Target: phospholipase A2 group V, from mouse (Mus); the sequence shown may be one domain of it: MKGLLTLAWFLACSVPAVPGGLLELKSMIEKVTGKNAFKNYGFYGCYCGWGGRGTPKDGTDWCCQMHDRCYGQLEEKDCAIRTQSYDYRYTNGLVICEHDSFCPMRLCACDRKLVYCLRRNLWTYNPLYQYYPNFLC
Binder, a minibinder of 83 residues, as it stands at the start: NVEEELERVRERIRQLYMQMIQVMQFMIFLMEQLEQAMENPDNEEVEEFLEELLEVMQELYNKYAARLEELEEEEEALEAAQQ

Here is the predicted structure of the unmutated complex.
Amino acid sequence: MKGLLTLAWFLACSVPAVPGGLLELKSMIEKVTGKNAFKNYGFYGCYCGWGGRGTPKDGTDWCCQMHDRCYGQLEEKDCAIRTQSYDYRYTNGLVICEHDSFCPMRLCACDRKLVYCLRRNLWTYNPLYQYYPNFLC
Amino acid sequence: NVEEELERVRERIRQLYMQMIQVMQFMIFLMEQLEQAMENPDNEEVEEFLEELLEVMQELYNKYAARLEELEEEEEALEAAQQ
Repeated sequence: MKGLLTLAWFLACSVPAVPGGLLELKSMIEKVTGKNAFKNYGFYGCYCGWGGRGTPKDGTDWCCQMHDRCYGQLEEKDCAIRTQSYDYRYTNGLVICEHDSFCPMRLCACDRKLVYCLRRNLWTYNPLYQYYPNFLC
Repeated sequence: NVEEELERVRERIRQLYMQMIQVMQFMIFLMEQLEQAMENPDNEEVEEFLEELLEVMQELYNKYAARLEELEEEEEALEAAQQ
């Protein structure tokens, strides 16, 4: 079994505070979708939060799969995806990433892509996948 | 056949139980992080983040526990069918 939750891994690799990027990601999800991030997307399907295997359950889960891949590409470019913080603004339905540096800008862009994808898939959000156990993937 | 289905249910029980242990271990870790964050009043945002996450982790654990009970009932029914 891949032993750690994706969220647990982020927290376990940080000093005893929440990694900077997770605060921004949580905030961005909630502003763009109107849903509580942990409750609705923290453990959704096979790819949101925990996972990393199987066929995505639906469009929302697919968004998370693409986000996992986005983070993986940044990790391959030596970005510290687990500790990198960034700044963004949300205005008029748009997420604006406020960086010139490669890693914070690209991390923000990964999260922006995710939240637009989640918003696009709100109509098909399925509560049966909200707390989805790994053995079903 | 009953034997194949019983083995499948038992494997699912084993996998879910292991995942529930991991959830519990992570909750313990988060409680330790929360205690550390509470030592500094400037960490209010971190405290709120951790408290909200712990609340959701408890709900996740409760959902897994209910699922485990369903699987155990299924196991008992299949064991009875073997007799």

Every structure here, and every change in binding, is predicted rather than measured.

The starting sequence is the first working design, and the first variant carries L53F, on helix 2 of the binder. The effect of L53F on binding is predicted to be strongly negative, and the working design stays as it is. L53 rests against the target's F38. The model does not settle where F53 goes, so the contact that replaces this one is unknown. The larger, flat aromatic ring may simply be too big for the space leucine fills.

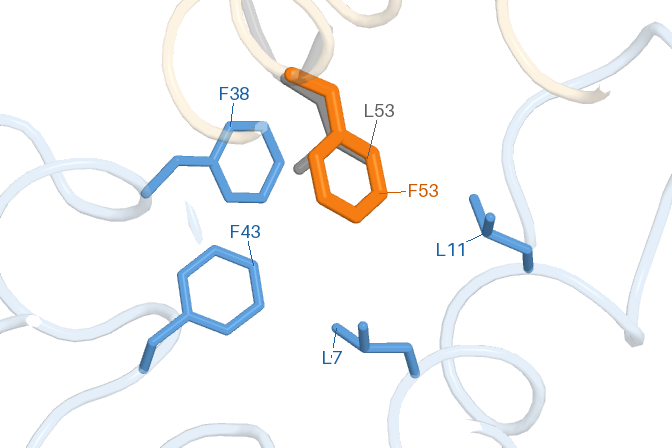
Close-up of L53F, with the old side chain in gray, the new one in orange and the target's L7, L11, F38 and F43 in blue. Here and below, any dashes link polar atoms that lie close in one sampled model; only those that persist from model to model count as bonds in the text.

The next variant carries L60V, also on helix 2. Carrying L60V, the complex with the target appears more stable than the working design, by a plain margin in the prediction, so V60 is carried forward. L60 touches the target's F43, W50 and Y131; V60 keeps F43 and Y131 and gives up W50. Elsewhere, the binder's F26 now reaches W50, and Y64 gains contact with Y132 and a hydrogen bond to its backbone. The smaller valine probably leaves room for its neighbors to settle closer.

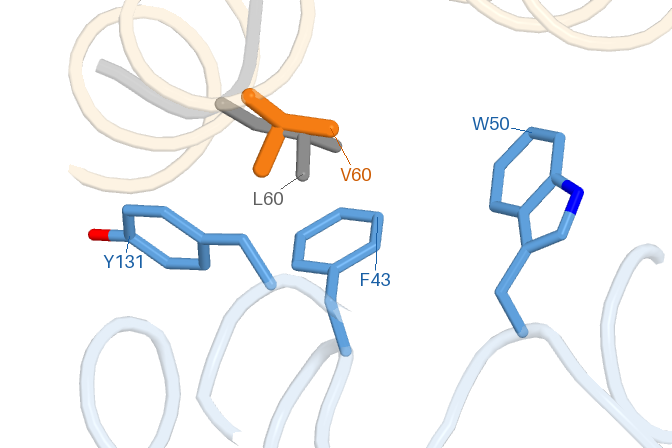
Close-up of L60V beside the target's F43, W50 and Y131.

The third variant makes two substitutions on helix 2, F49E and R67V. Per the model, F49E with R67V probably impairs recognition of the target, and severely; neither is kept. F49 lies among the target's L22, L23, K26 and F38, while R67 rests against F135. Neither new side chain has a clear placement. A charged glutamate is a poor match for a largely greasy patch, even with K26 nearby, but the two substitutions arrive together and their shares cannot be separated.

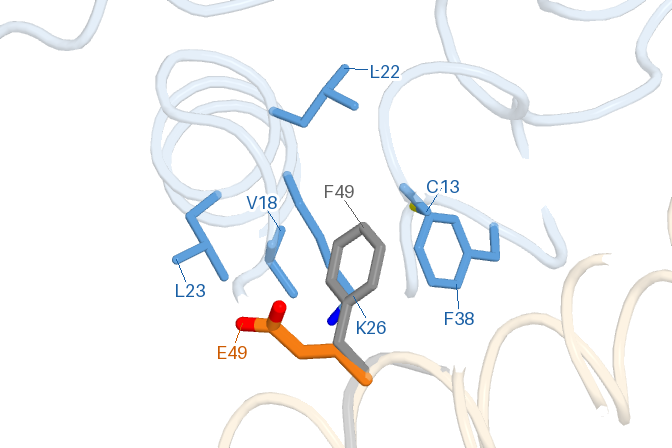
Close-up of F49E, laid onto the earlier design's pose, with the target's C13, V18, L22, L23, K26 and F38.

L53F returns on helix 2, this time in the working design that has V60. With L53F installed, the protein is expected to prove a far inferior binder, and L53 stays. Here the new side chain can be placed: F53 still meets F38 and adds the target's L7 and L11. Meanwhile the binder's E45 loses L23 and V46 loses V18. The bulkier ring gains contacts of its own, but probably at the expense of how the rest of the helix sits.

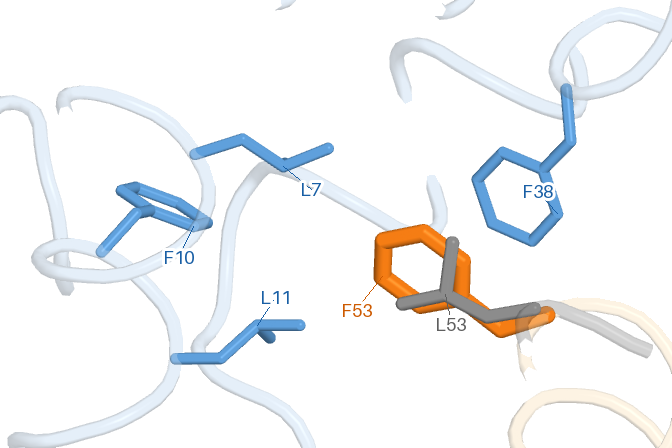
Close-up of L53F in the design with V60, with the target's L7, F10, L11 and F38.

Two substitutions on helix 1 follow, V23W and F26W. The effect of V23W plus F26W on binding is predicted to be strongly negative, and both are dropped. V23 sits against the target's W50, and F26 touches both L11 and W50. The model gives no dependable position for either tryptophan. Two large side chains added so close together may overfill the space around W50, though the pair does not show which one does the harm.

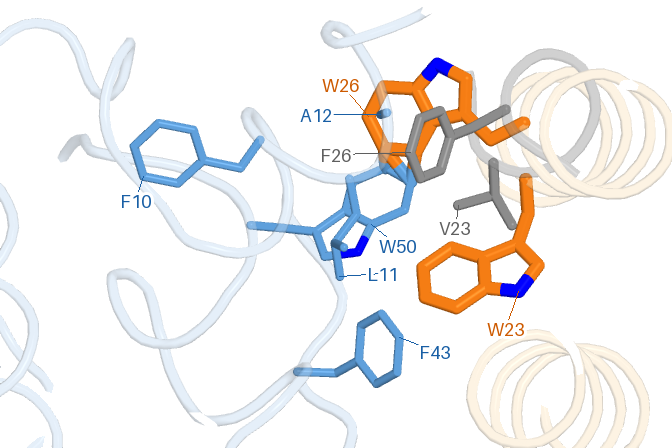
Close-up of F26W and V23W near the target's F10, L11, A12, F43 and W50.

The next variant pairs E52F with R67Y on helix 2. Carrying E52F and R67Y, the complex with the target appears far less stable than the working design in the prediction, so neither goes forward. E52 forms a salt bridge with the target's K26 and a hydrogen bond to N36, and it also touches F38, despite lying close to the like-charged E30. R67 leans on F135. Phenylalanine cannot replace the charge or the hydrogen bond at position 52, which is a likely part of the loss, but R67Y is changed alongside it and the new contacts are unclear.

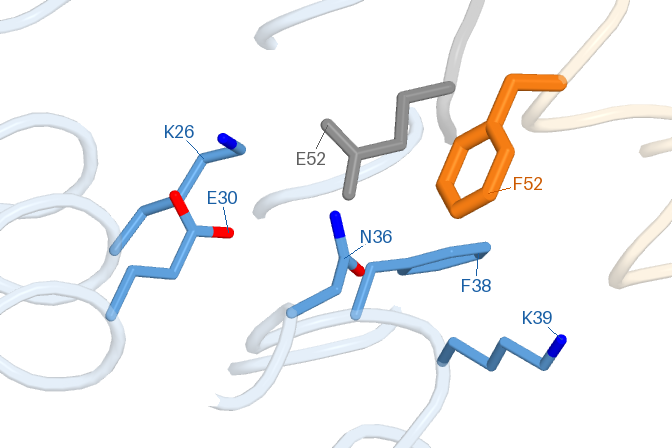
Close-up of E52F with the target's K26, E30, N36, F38 and K39.

Y64L is tried alone, toward the far part of helix 2. Per the model, Y64L probably impairs recognition of the target by a large amount, and Y64 is retained. Y64 lies against the target's Y132 and P133 and hydrogen-bonds to the backbone of Y132. Leucine is greasy but has neither an aromatic ring nor a side-chain group able to hydrogen-bond, so both features are probably missed. Where L64 ends up is not clear from the model.

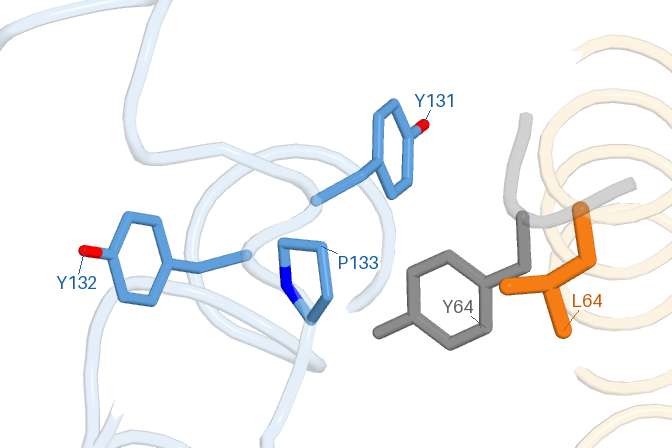
Close-up of Y64L with the target's Y131, Y132 and P133.

On helix 1, the next variant carries L16Q. With L16Q installed, the protein is expected to prove a much inferior binder, and the working design keeps L16. That leucine touches the target's F135, one greasy side chain against another. Glutamine is of similar length but polar, and probably pays a cost for being placed against an aromatic ring without a clear polar partner. The model offers no reliable contact for Q16.

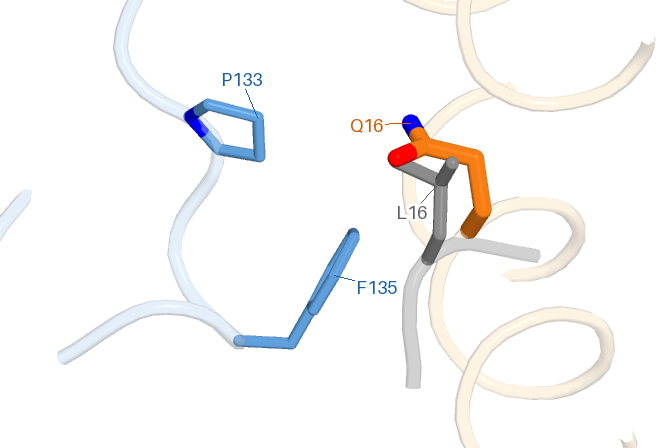
Close-up of L16Q with the target's P133 and F135.

Position 52 on helix 2 is changed again, now by E52L alone. The effect of E52L on binding is predicted to be strongly negative, and E52 stays. With no second substitution present, the loss belongs to this position. Leucine could still cover F38, but it cannot form the salt bridge with the target's K26 or the hydrogen bond to N36. Losing these polar interactions probably outweighs any relief from the nearby E30, although L52 itself has no settled position in the model.

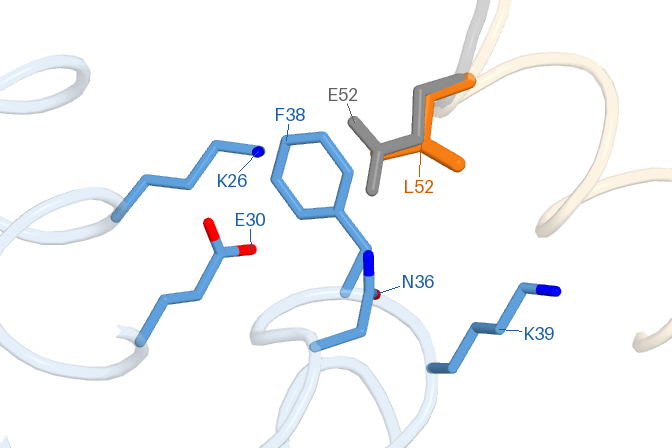
Close-up of E52L, laid onto the earlier design's pose, with the target's K26, E30, N36, F38 and K39.

The following variant combines L30V on helix 1 with Y64W on helix 2. Carrying L30V and Y64W, the complex with the target appears more stable than the working design, plainly so in the prediction, and both are carried forward. L30 has no lasting contact with the target, and V30 makes only a slight one with L11. W64 keeps Y132 and P133, adds Y131, and hydrogen-bonds to the backbone of Y131 instead of Y132. The binder's V56 also gains Y131, and K63 gains a hydrogen bond to the backbone of Q130, while M57 loses W50. A larger aromatic side chain that can still hydrogen-bond probably suits this stretch, but the two substitutions are not tested apart.

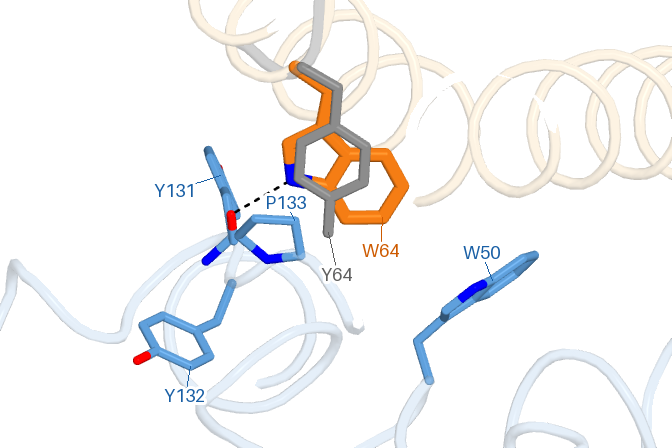
Close-up of Y64W with the target's W50, Y131, Y132 and P133.

L53I is next on helix 2. Per the model, L53I probably impairs recognition of the target, again by a large amount, and L53 remains. Both leucine and isoleucine touch the target's L11 and F38, so the direct contacts hardly explain the result. Around them, the binder's F49 and E52 lose F38, K63 loses its hydrogen bond to the backbone of Q130, and M57 gains F38. The two side chains have the same size and greasiness but different shapes, and that difference may disturb the neighbors.

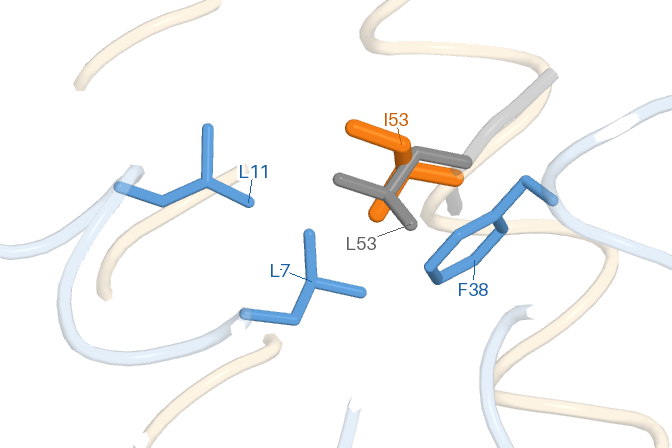
Close-up of L53I with the target's L7, L11 and F38.

Now Q22M on helix 1 is paired with E52N on helix 2. With Q22M and E52N installed, the protein is expected to prove a far inferior binder, and neither is kept. Q22 touches the target's W50, whereas M22 finds no lasting contact. N52 keeps the hydrogen bond to N36 and still touches K26 and F38, but being uncharged it gives up the salt bridge with K26. Farther along helix 2, K63 loses its hydrogen bond to the backbone of Q130, W64 loses Y131 and R67 loses F135. The missing charge at position 52 is a probable contributor, though Q22M may share the blame.

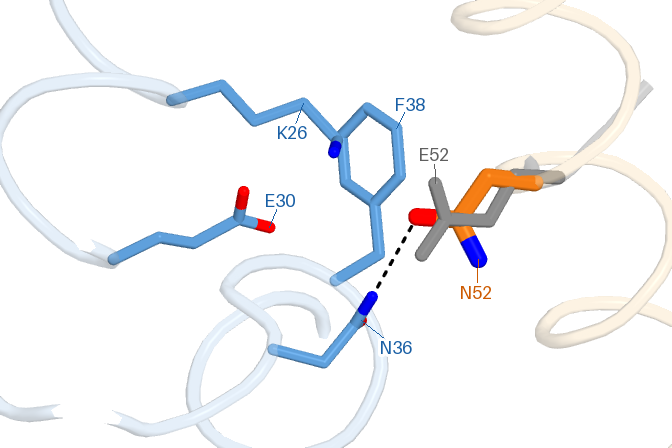
Close-up of E52N with the target's K26, E30, N36 and F38.

F29L is a single substitution on helix 1. The effect of F29L on binding is predicted to be neutral, and the working design keeps F29. The phenylalanine touches the target's L11 and A12, and the smaller leucine retains only a light contact with A12. A greasy side chain remains in either case, and the lost contact with L11 seems to matter little.

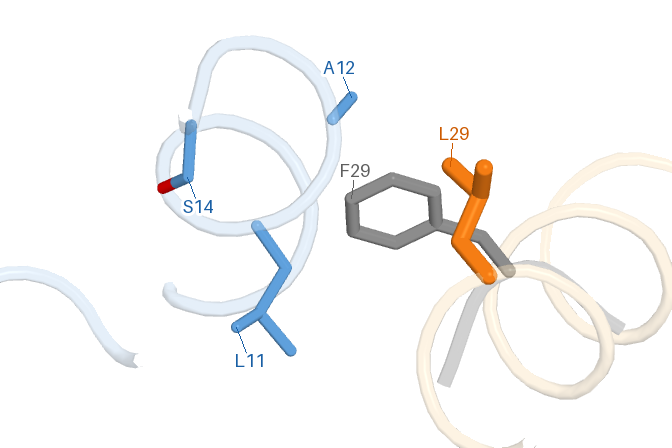
Close-up of F29L with the target's L11, A12 and S14.

The next pair is Q15F on helix 1 and L53I on helix 2. Carrying Q15F and L53I, the complex with the target appears far less stable than the working design in the prediction, and both are set aside. Q15 hydrogen-bonds to the target's R53 and touches F135; phenylalanine cannot make that hydrogen bond. L53 touches L11 and F38. The model leaves both new side chains unsettled. Since L53I alone is already predicted to be very harmful, this variant says little about Q15F.

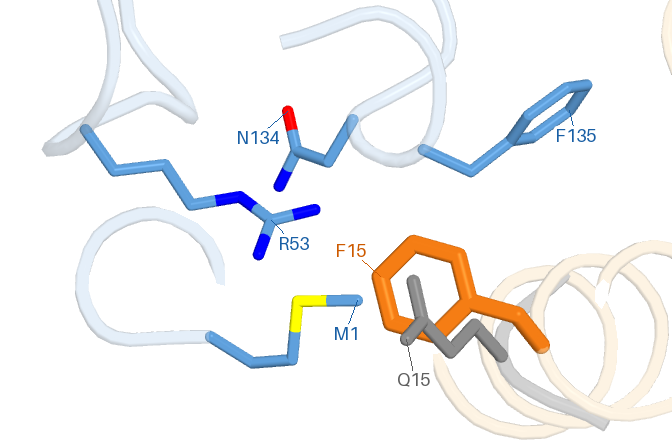
Close-up of Q15F with the target's M1, R53, N134 and F135.

Helix 2 then takes M57L and E59R together. Per the model, M57L with E59R probably impairs recognition of the target, and greatly so; the working design is unchanged. M57 lies against the target's F43, and E59 touches Y131 and hydrogen-bonds to it. E59R reverses a charge and probably upsets that arrangement, while M57L keeps a greasy side chain. Neither new contact is clear, however, and the pair leaves the cause open.

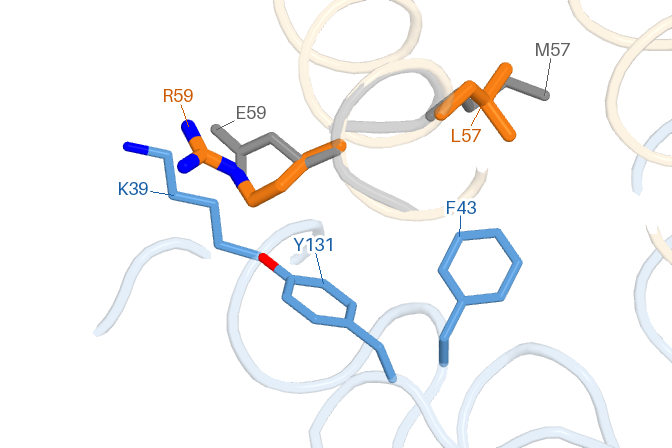
Close-up of E59R and M57L with the target's K39, F43 and Y131.

V23L is tried alone on helix 1. With V23L installed, the protein is expected to prove an equivalent binder, and V23 stays in the working design. Both side chains touch the target's W50, greasy against aromatic. Elsewhere the contacts trade places: the binder's Q19 gains P133 and a hydrogen bond to the backbone of F135, while R67 and L71 lose F135. These gains and losses may roughly cancel.

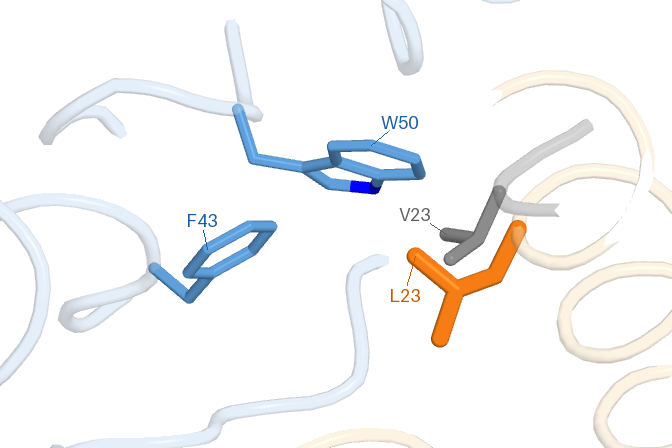
Close-up of V23L with the target's F43 and W50.

Position 49 on helix 2 is revisited with F49M. The effect of F49M on binding is predicted to be positive, by a plain margin, and M49 enters the working design. F49 touches the target's V18, L22, L23, K26 and F38. M49 keeps all of these except V18, and gains P19. Methionine is still greasy but more flexible than a rigid ring, so it may fit this uneven patch better.

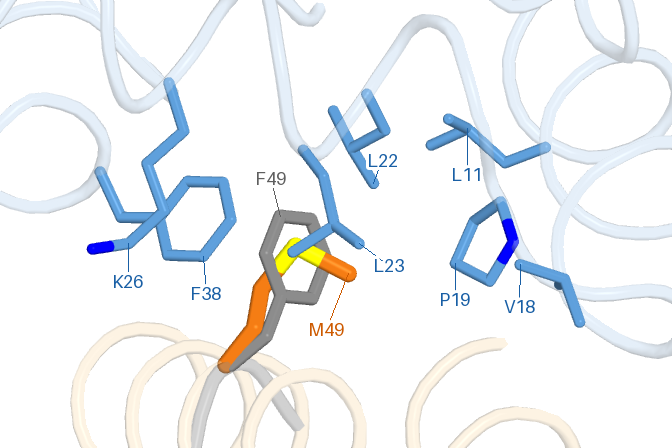
Close-up of F49M with the target's L11, V18, P19, L22, L23, K26 and F38.

That is the last variant, and the working design it leaves is the best overall. It carries L30V, F49M, L60V and Y64W, and is predicted to bind far better than the starting design.

Final design: NVEEELERVRERIRQLYMQMIQVMQFMIFVMEQLEQAMENPDNEEVEEMLEELLEVMQEVYNKWAARLEELEEEEEALEAAQQ

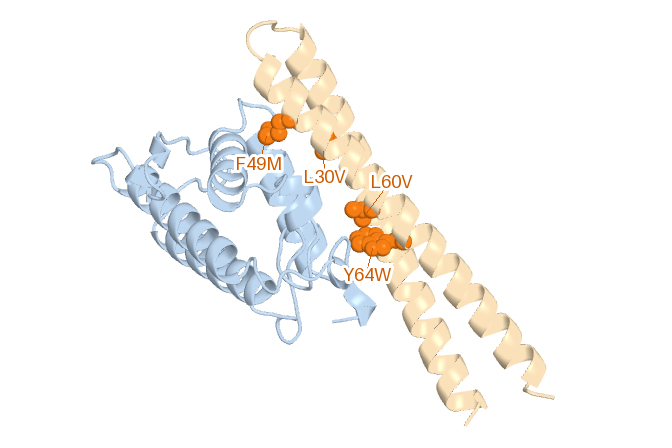
The whole final complex, with the target in pale blue, the binder in pale orange and the side chains that differ from the start as orange spheres.

Taken together, the predictions favor a binder that offers this target a greasy face with a few well-placed polar groups. Helix 2 carries much of the interface. At position 49, against L22, L23, K26 and F38, they favor methionine over phenylalanine; glutamate fares badly there, though only in company with R67V. At position 53, beside F38, they favor leucine: both the larger phenylalanine and the differently shaped isoleucine are predicted to cost a great deal. At position 60, between F43 and Y131, the smaller valine is preferred to leucine.

Position 52 calls for a negative charge that can pair with K26 and a group that can hydrogen-bond to N36. Leucine alone is predicted to fail there, and phenylalanine and asparagine fail within pairs. Position 64, facing Y131, Y132 and P133, appears to want an aromatic side chain that can also hydrogen-bond. Leucine does poorly, while tryptophan does well alongside L30V, so its own share of that gain is uncertain.

On helix 1, position 16 should stay greasy against F135, since glutamine is predicted to be costly. Position 23 accepts valine or leucine against W50, and position 29 accepts phenylalanine or leucine near A12. Tryptophan at both 23 and 26 is best avoided as a pair, with the fault not assigned to either.

The evidence is thinner at Q15, Q22, M57, E59 and R67, which are changed only in combinations that fare badly. Keeping them is the cautious choice. Overall, the predictions warn against adding bulk where the fit is already close, placing polar groups against greasy patches, and giving up the charge that meets K26.